Designing a nanobody against an entry exclusion protein

Our target is an entry exclusion protein from Zooshikella ganghwensis, or possibly one domain of it.

Here is its sequence: MSTVVLSGCGNEIPDKNDVKPISWYVEHPEIRKEMIKKCRDNPGEKNPNCTNAIFADYEDYKGPDTEK

And here is the nanobody we start from: EVQLVESGGGLVQAGGSLRLSCAASGSISSIKIMGWYRQAPGKQRVVVASISSSGAALYSNSVKGRFTISRDNAKNTVYLQMNSLKPEDTAVYYCWLYDDDDSFYWGQGTQVTVSS

The predicted pose of the binder on its target:
Amino acid sequence: MSTVVLSGCGNEIPDKNDVKPISWYVEHPEIRKEMIKKCRDNPGEKNPNCTNAIFADYEDYKGPDTEK
Amino acid sequence: EVQLVESGGGLVQAGGSLRLSCAASGSISSIKIMGWYRQAPGKQRVVVASISSSGAALYSNSVKGRFTISRDNAKNTVYLQMNSLKPEDTAVYYCWLYDDDDSFYWGQGTQVTVSS
């Protein structure tokens, strides 16, 4: 109940039209896990957040490639 | 519509090797990324490896140096060569892909069991 009314949720998952970069998902691990779950549960849905969240789930978005 | 079929799982002794395959079918002419997740009993799904259409690969630290991801673009197939397997690698391994339309797809999973 927040839009023009109050809402109780403070940790909103970005909507598919609100694309967050990989670095944002690195800094928001709880939301990242929820986004990955949403992507898994909605196969075929167009949502650019999905790959950004998945790549952030590697320990460092740059780390694996640079460590090789 | 895209369908993913995993194969190659099974039971293997610690220190052994397995090679997983995952073939994508349907309208998949433009796959950006293919990869693997795994889920151990009672745990969350975690990333394993991914590979881009140009062959750039990423690995989780837990498998780096032991697993090798590759893909055959002509067959729309991704492979995971798993060497030096440990009991901790026991999980259901899921293939996934991400296409040029930003759509994400999962496979049904294949069981890998590593016994000591």
């Amino acid at each position: 109940m927040s839009t023009v009314v109050l809402s109780g949720c403070g940790n909103e998952i970005p909507d598919k039209n609100d694309v967050k970069p990989i670095s944002w998902y690195v800094e928001h691990p709880e939301i990242r896990k929820e986004m990955i779950k949403k992507c898994r549960d909605n196969p075929g849905e167009k949502n650019p957040n999905c790959t950004n969240a998945i790549f952030a789930d590697y320990e460092d978005y740059k780390g694996p490639d640079t460590e090789k | 519509e895209v369908q993913l079929v995993e194969s190659g799982g099974g039971l293997v002794q610690a220190g052994g090797s397995l090679r997983l395959s995952c073939a994508a079918s349907g309208s998949i002419s433009s796959i950006k990324i293919m990869g693997w997740y795994r889920q151990a009993p009672g745990k969350q799904r975690v990333v394993v490896a991914s590979i881009s259409s140009s062959g750039a690969a990423l690995y989780s630290n837990s498998v780096k140096g032991r697993f090798t991801i590759s893909r055959d673009n002509a067959k729309n197939t991704v492979y995971l060569q798993m060497n030096s397997l440990k009991p901790e690698d026991t999980a259901v391994y899921y293939c996934w892909l991400y296409d040029d339309d930003d759509s994400f797809y999962w496979g049904q999973g294949t069981q890998v069991t590593v016994s000591s």

The site combines helices and loops. One target helix displays Thr51, Ile54, Phe55 and Asp57. Before it runs a loop from Asn42 to Asn47, and after it comes a tail carrying Tyr58, Tyr61, Glu67 and Lys68. Numbering is sequential along each chain and follows no antibody scheme. All the structures and effects on binding we discuss are computed, with no experiment behind them. Each variant is made from, and compared with, the best design so far, which we call the parent sequence.

We begin with Leu58 to Lys in the binder's CDR2 and Ser103 to Ala in CDR3, and the variant ranks better. The starting nanobody cannot be placed reliably on the target, but now Lys58 lies against target Tyr58 and Tyr61, while Ala103 rests on target Gly44. Lysine's long chain suits aromatic faces, and alanine fits close to a backbone, so either may help. Both edits carry forward.

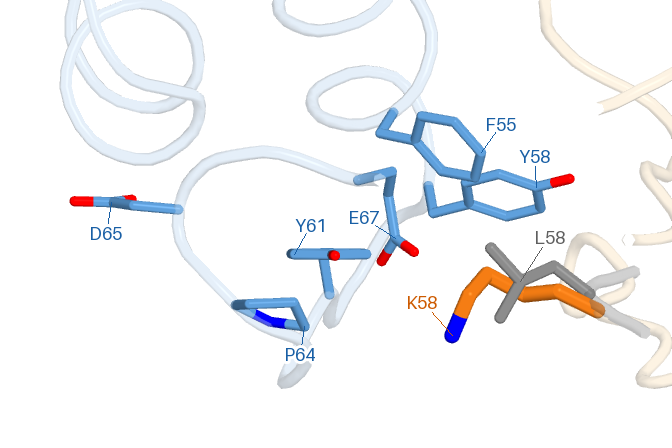
Leu58 to Lys is shown with the old side chain gray, the new one orange, and target residues, including Phe55, Tyr58, Tyr61 and Glu67, blue. Each close-up shows one of several predicted models, with close polar atoms joined by dashes; the text goes by what most predictions agree on, which may be fewer bonds.

Next come Tyr98 to Phe and Asp102 to Glu, both in CDR3, which together are predicted to weaken binding. Binder position 98 still touches target Thr51, and 102 keeps its backbone hydrogen bond with target Asn47 and its contact with Pro48. In the framework, Arg45 gains target Ile36, but Tyr37 loses its hydrogen bond to target Asp57, which may be the cost.

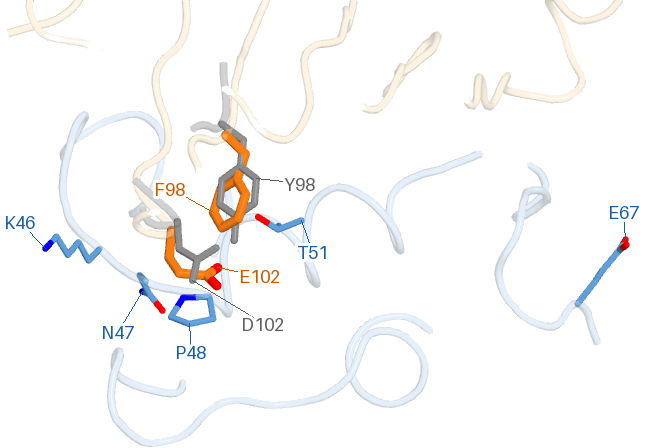
Tyr98 to Phe and Asp102 to Glu appear with target Asn47, Pro48 and Thr51.

Ile33 to Tyr, in CDR1, ranks about the same. Either side chain leans on target Phe55, so the ring finds no new partner, while binder Lys32 and Val47 lose touch with target Lys68 and Ile54, respectively. We keep isoleucine.

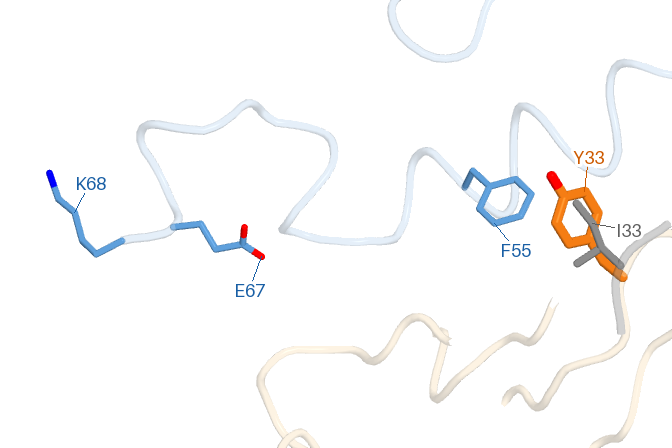
Ile33 to Tyr is drawn beside target Phe55, Glu67 and Lys68.

With Ala103 to Trp, the nanobody is expected to be a far weaker binder. Alanine sits directly against target Gly44, and with tryptophan there is no longer a dependable model of the complex. Since this is the only edit, we can reasonably infer that there is too little room here for a large ring system.

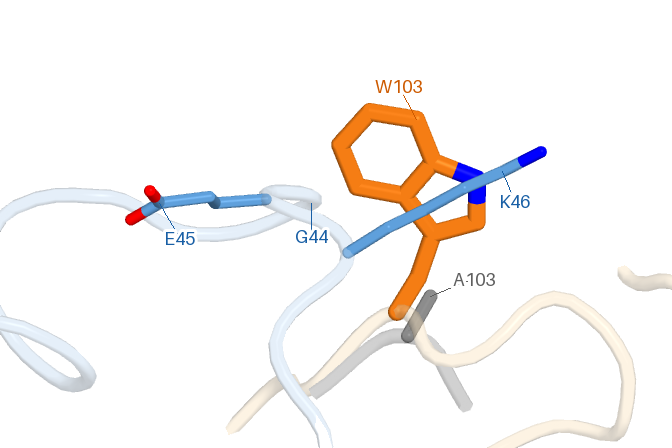
Ala103 to Trp is shown with target Gly44, Glu45 and Lys46.

Pairing Tyr98 to Trp with Asp102 to Gly gives a variant that ranks worse. The original residues contact target Thr51, Asn47 and Pro48, but the variant's placement is too uncertain to read. Tryptophan may crowd the helix, or glycine may loosen CDR3, and we cannot separate the two.

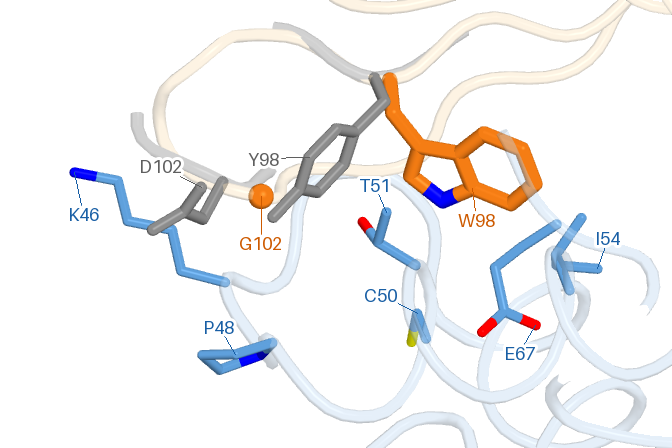
Tyr98 to Trp and Asp102 to Gly appear near target Pro48, Thr51 and Ile54.

Tyr59 to Asp in CDR2, together with Asp102 to Thr, is predicted to weaken binding greatly. In the parent sequence, Tyr59 only grazes target Tyr58, while Asp102 pairs its backbone with target Asn47. The variant has no convincing docked position. Perhaps branched threonine disturbs that pairing, or the lost tyrosine was supporting CDR2.

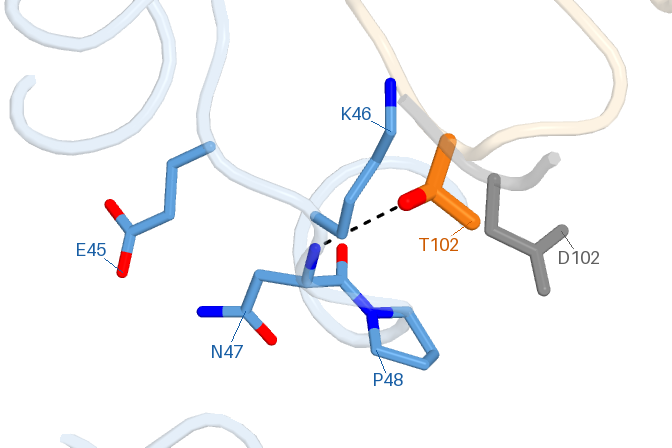
Asp102 to Thr is drawn with target Glu45, Lys46, Asn47 and Pro48.

Now take Ala56 to Ser in CDR2 with Tyr98 to Met. This variant is predicted to bind more tightly. Where tyrosine meets only target Thr51, methionine also reaches Pro48, and binder position 56 makes no lasting contact either way. Framework Arg45 picks up target Arg40, and Val47 lets go of target Ile54. A flexible side chain fitting between loop and helix is a plausible explanation, though serine could contribute indirectly. Both edits join the parent sequence.

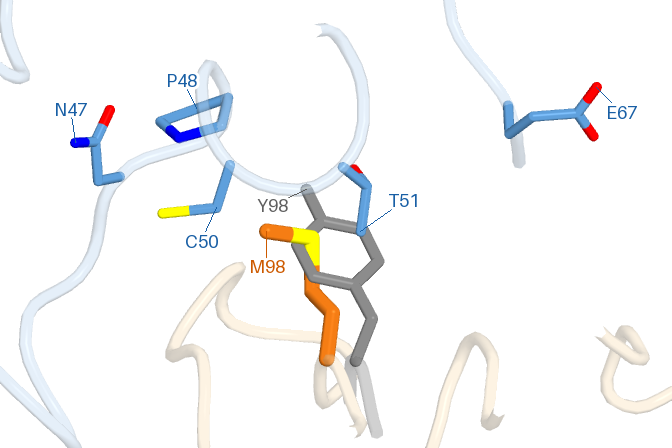
Tyr98 to Met is shown among target Asn47, Pro48, Cys50 and Thr51.

Met98 to Phe with Phe104 to His, both in CDR3, ranks worse. Binder Phe104 nestles against target Cys39, Cys50, Thr51 and Ile54. Histidine preserves the backbone hydrogen bond with target Gly44, but of that largely nonpolar patch it touches only Cys50, suggesting that a smaller, polar ring covers it poorly. Phe98 also gives up target Pro48, and binder Gln44 loses a hydrogen bond to target Lys33, although binder Asp101 gains target Lys46.

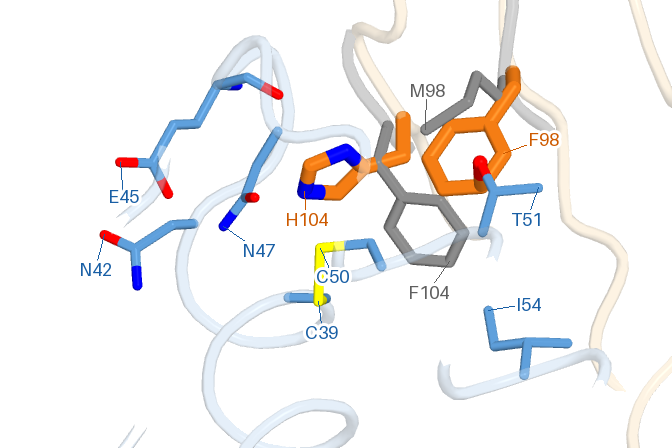
Met98 to Phe and Phe104 to His appear with target Cys39, Cys50, Thr51 and Ile54.

Ile33 to Phe, on its own, is predicted to strengthen binding. Isoleucine touches just target Phe55, whereas phenylalanine adds Thr51, Glu67 and Lys68, spanning helix and tail. Binder Trp96 also gains target Thr51, while binder Lys32, Ser50 and Trp106 lose contact with target Lys68, Phe55 and Ile36, respectively. Recall that tyrosine brings no benefit here, so a ring alone may not suffice. Its hydroxyl might be awkward to accommodate, though it was tried in an earlier parent sequence. Phe33 carries forward.

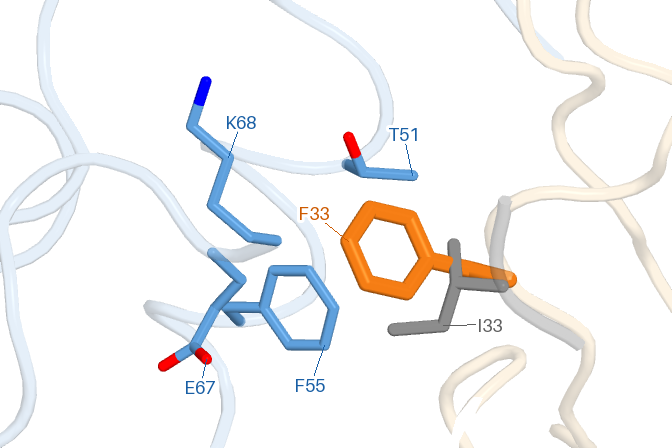
Ile33 to Phe is drawn beside target Thr51, Phe55, Glu67 and Lys68.

Combine Lys58 to Trp with Tyr105 to Asn in CDR3, and the nanobody is expected to be a much weaker binder. By now, binder Lys58 lies along target Phe55, Tyr58 and Tyr61 and forms a salt bridge with Glu67, while binder Tyr105 covers target Pro43 and Gly44. The variant cannot be positioned with confidence. Tryptophan has no charge for the salt bridge and asparagine has no ring for the proline, so either loss could matter.

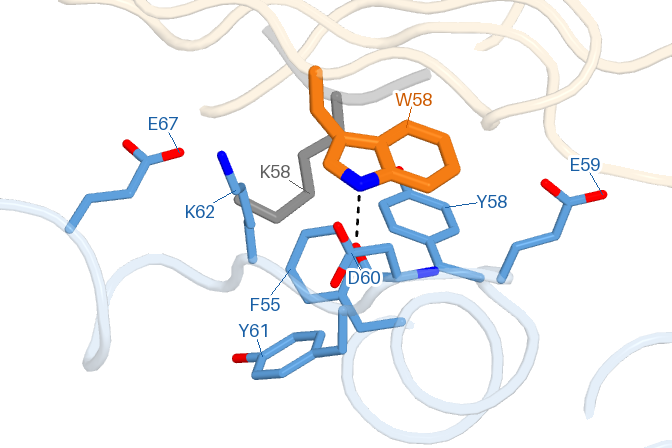
Lys58 to Trp is shown with target Phe55, Tyr58, Tyr61 and Glu67.

A variant with the CDR3 edits Asp101 to Phe and Tyr105 to His is predicted to bind more weakly. Contact fades between binder position 101 and target Lys46, and between 105 and target Pro43 and Gly44. Binder Trp96 also loses target Thr51. An acidic side chain probably suits the neighbouring lysine, although no salt bridge is modelled, and histidine offers the loop less surface than tyrosine.

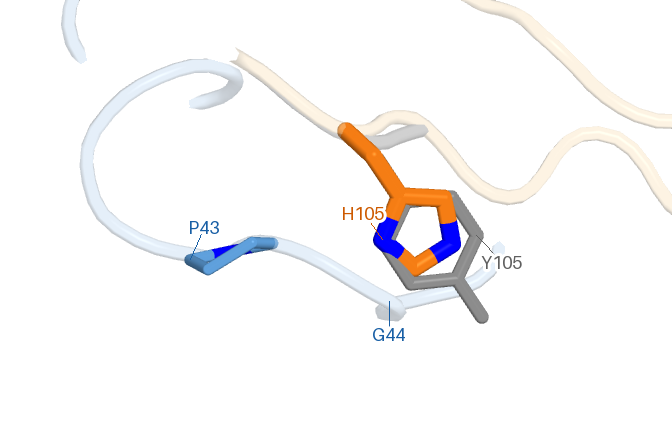
Tyr105 to His appears next to target Pro43 and Gly44.

Phe33 to Glu with Asp102 to Tyr ranks far worse. Glutamate keeps only target Phe55 from the ring's former partners, and binder Trp96 again leaves target Thr51. Tyr102 retains both the backbone bond to target Asn47 and the contact with Pro48. That points toward binder position 33, where a negative charge near target Glu67 may be unwelcome, but it does not clear the other edit.

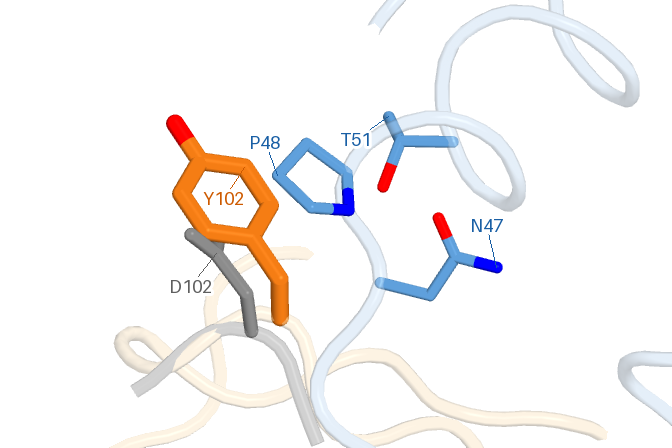
Asp102 to Tyr is drawn with target Asn47, Pro48 and Thr51.

Ser50 to Phe in CDR2, along with Asp101 to Asn, is predicted to weaken binding sharply. Serine hydrogen bonds with target Tyr58, and phenylalanine replaces that bonding with nonpolar contact against Phe55 and Tyr58. Asn101 still meets target Lys46, while binder Trp96 loses target Thr51. Added bulk seems a poor trade for well-placed hydrogen bonds, though removing the charge at 101 may contribute.

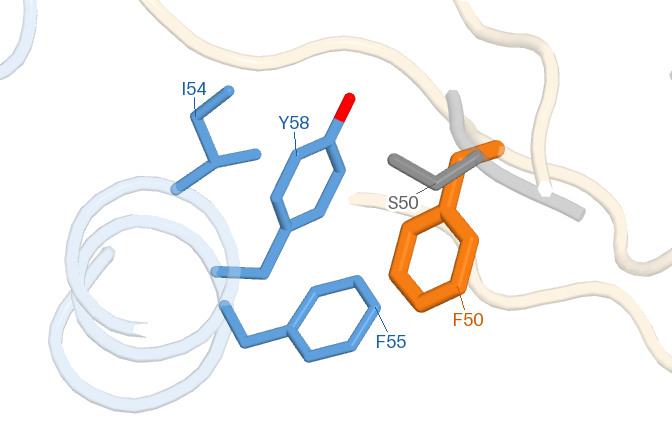
Ser50 to Phe is shown beside target Ile54, Phe55 and Tyr58.

With Phe33 to Leu and Asp101 to Asn, the variant is expected to be a weaker binder. Leucine holds on to target Thr51 and Phe55 but misses Glu67 and Lys68, as though it lacks the ring's reach. Asn101 now only brushes target Lys46, and binder Trp96 parts from target Thr51, so both edits may share the cost.

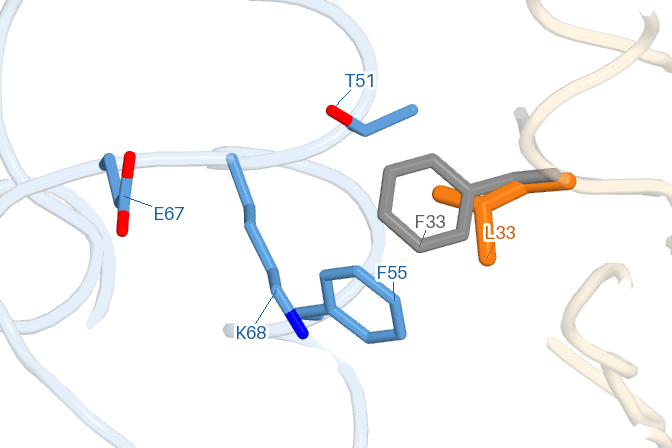
Phe33 to Leu appears with target Thr51, Phe55, Glu67 and Lys68.

Met98 to Thr plus Tyr105 to Asn yields a nanobody predicted to bind far more weakly. Both side chains are shorter, and they scarcely reach their former target partners, Thr51 for position 98 and Pro43 and Gly44 for 105. Binder Trp96 loses target Thr51 too. Binder Lys32 regains target Lys68, and Val47 adds a backbone hydrogen bond to target Asp57, apparently without making up the difference.

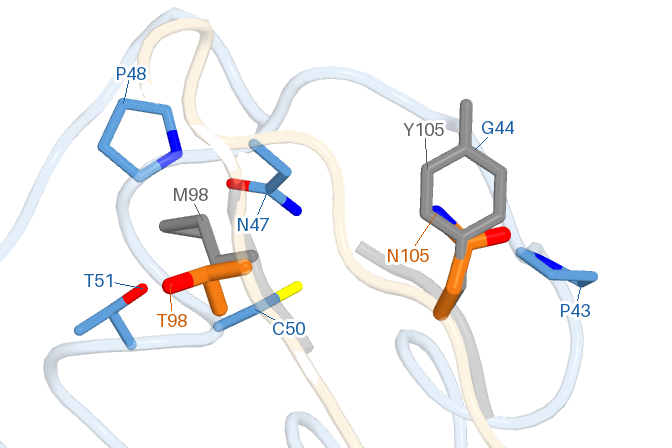
Met98 to Thr and Tyr105 to Asn are drawn with target Pro43, Gly44, Pro48 and Thr51.

Phe104 to Ile with Tyr105 to Arg ranks far worse. In the parent sequence these adjacent rings cover target Cys39, Cys50 and Ile54 and the loop at Pro43 and Gly44. Without them, no trustworthy arrangement of the complex emerges. Branched isoleucine and charged arginine may be poor substitutes for flat aromatic surfaces, though we cannot say which matters more.

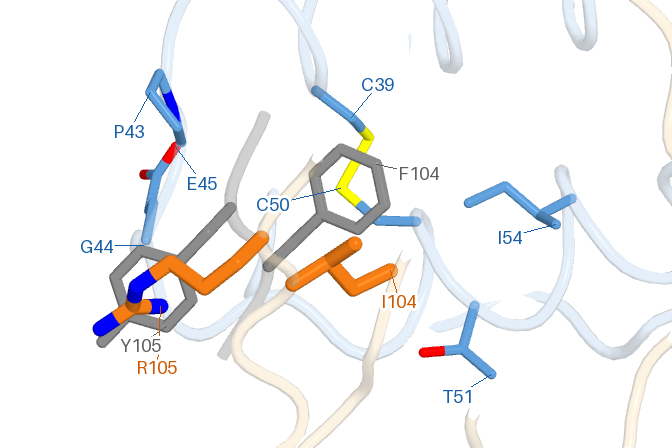
Phe104 to Ile and Tyr105 to Arg are shown with target Cys39, Pro43, Gly44, Cys50 and Ile54.

The best design overall therefore carries Ile33 to Phe, Ala56 to Ser, Leu58 to Lys, Tyr98 to Met and Ser103 to Ala. It ranks far better than the start, and its interface is predicted with moderate confidence.

Its sequence is: EVQLVESGGGLVQAGGSLRLSCAASGSISSIKFMGWYRQAPGKQRVVVASISSSGSAKYSNSVKGRFTISRDNAKNTVYLQMNSLKPEDTAVYYCWLMDDDDAFYWGQGTQVTVSS

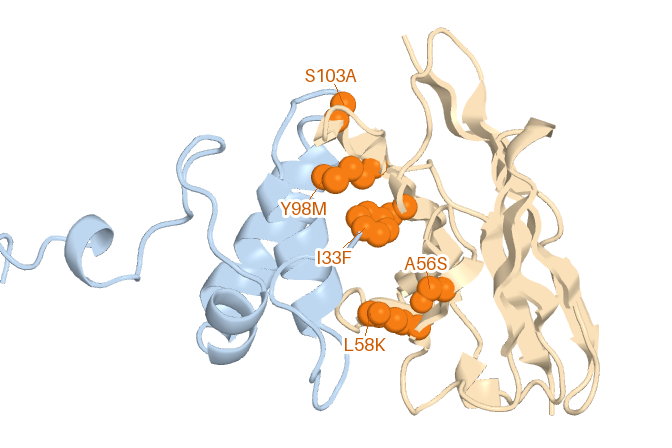
The whole final complex is shown with the target pale blue, the binder pale orange, and side chains that differ from the start as orange spheres.

So what does this target want? Along its helix and tail, the predictions favor phenylalanine at binder position 33 against target Thr51 and Phe55, a small hydrogen-bonding residue at 50 facing target Tyr58, and lysine at 58 to lie along the aromatic rings and pair with target Glu67. Binder Tyr37 and Trp96 add support around target Ile54, and flexible methionine appears to suit position 98.

Along the target's loop, they favor aspartates at binder positions 101 and 102, the latter bonding through its backbone, then a small residue at 103 and the rings of Phe104 and Tyr105. They disfavor bulk at 50 or 103, an acid at 33, and smaller or charged replacements for those CDR3 rings. Single edits support phenylalanine at 33 and avoiding tryptophan at 103, while the other preferences come from paired edits or modelled contacts and deserve more caution.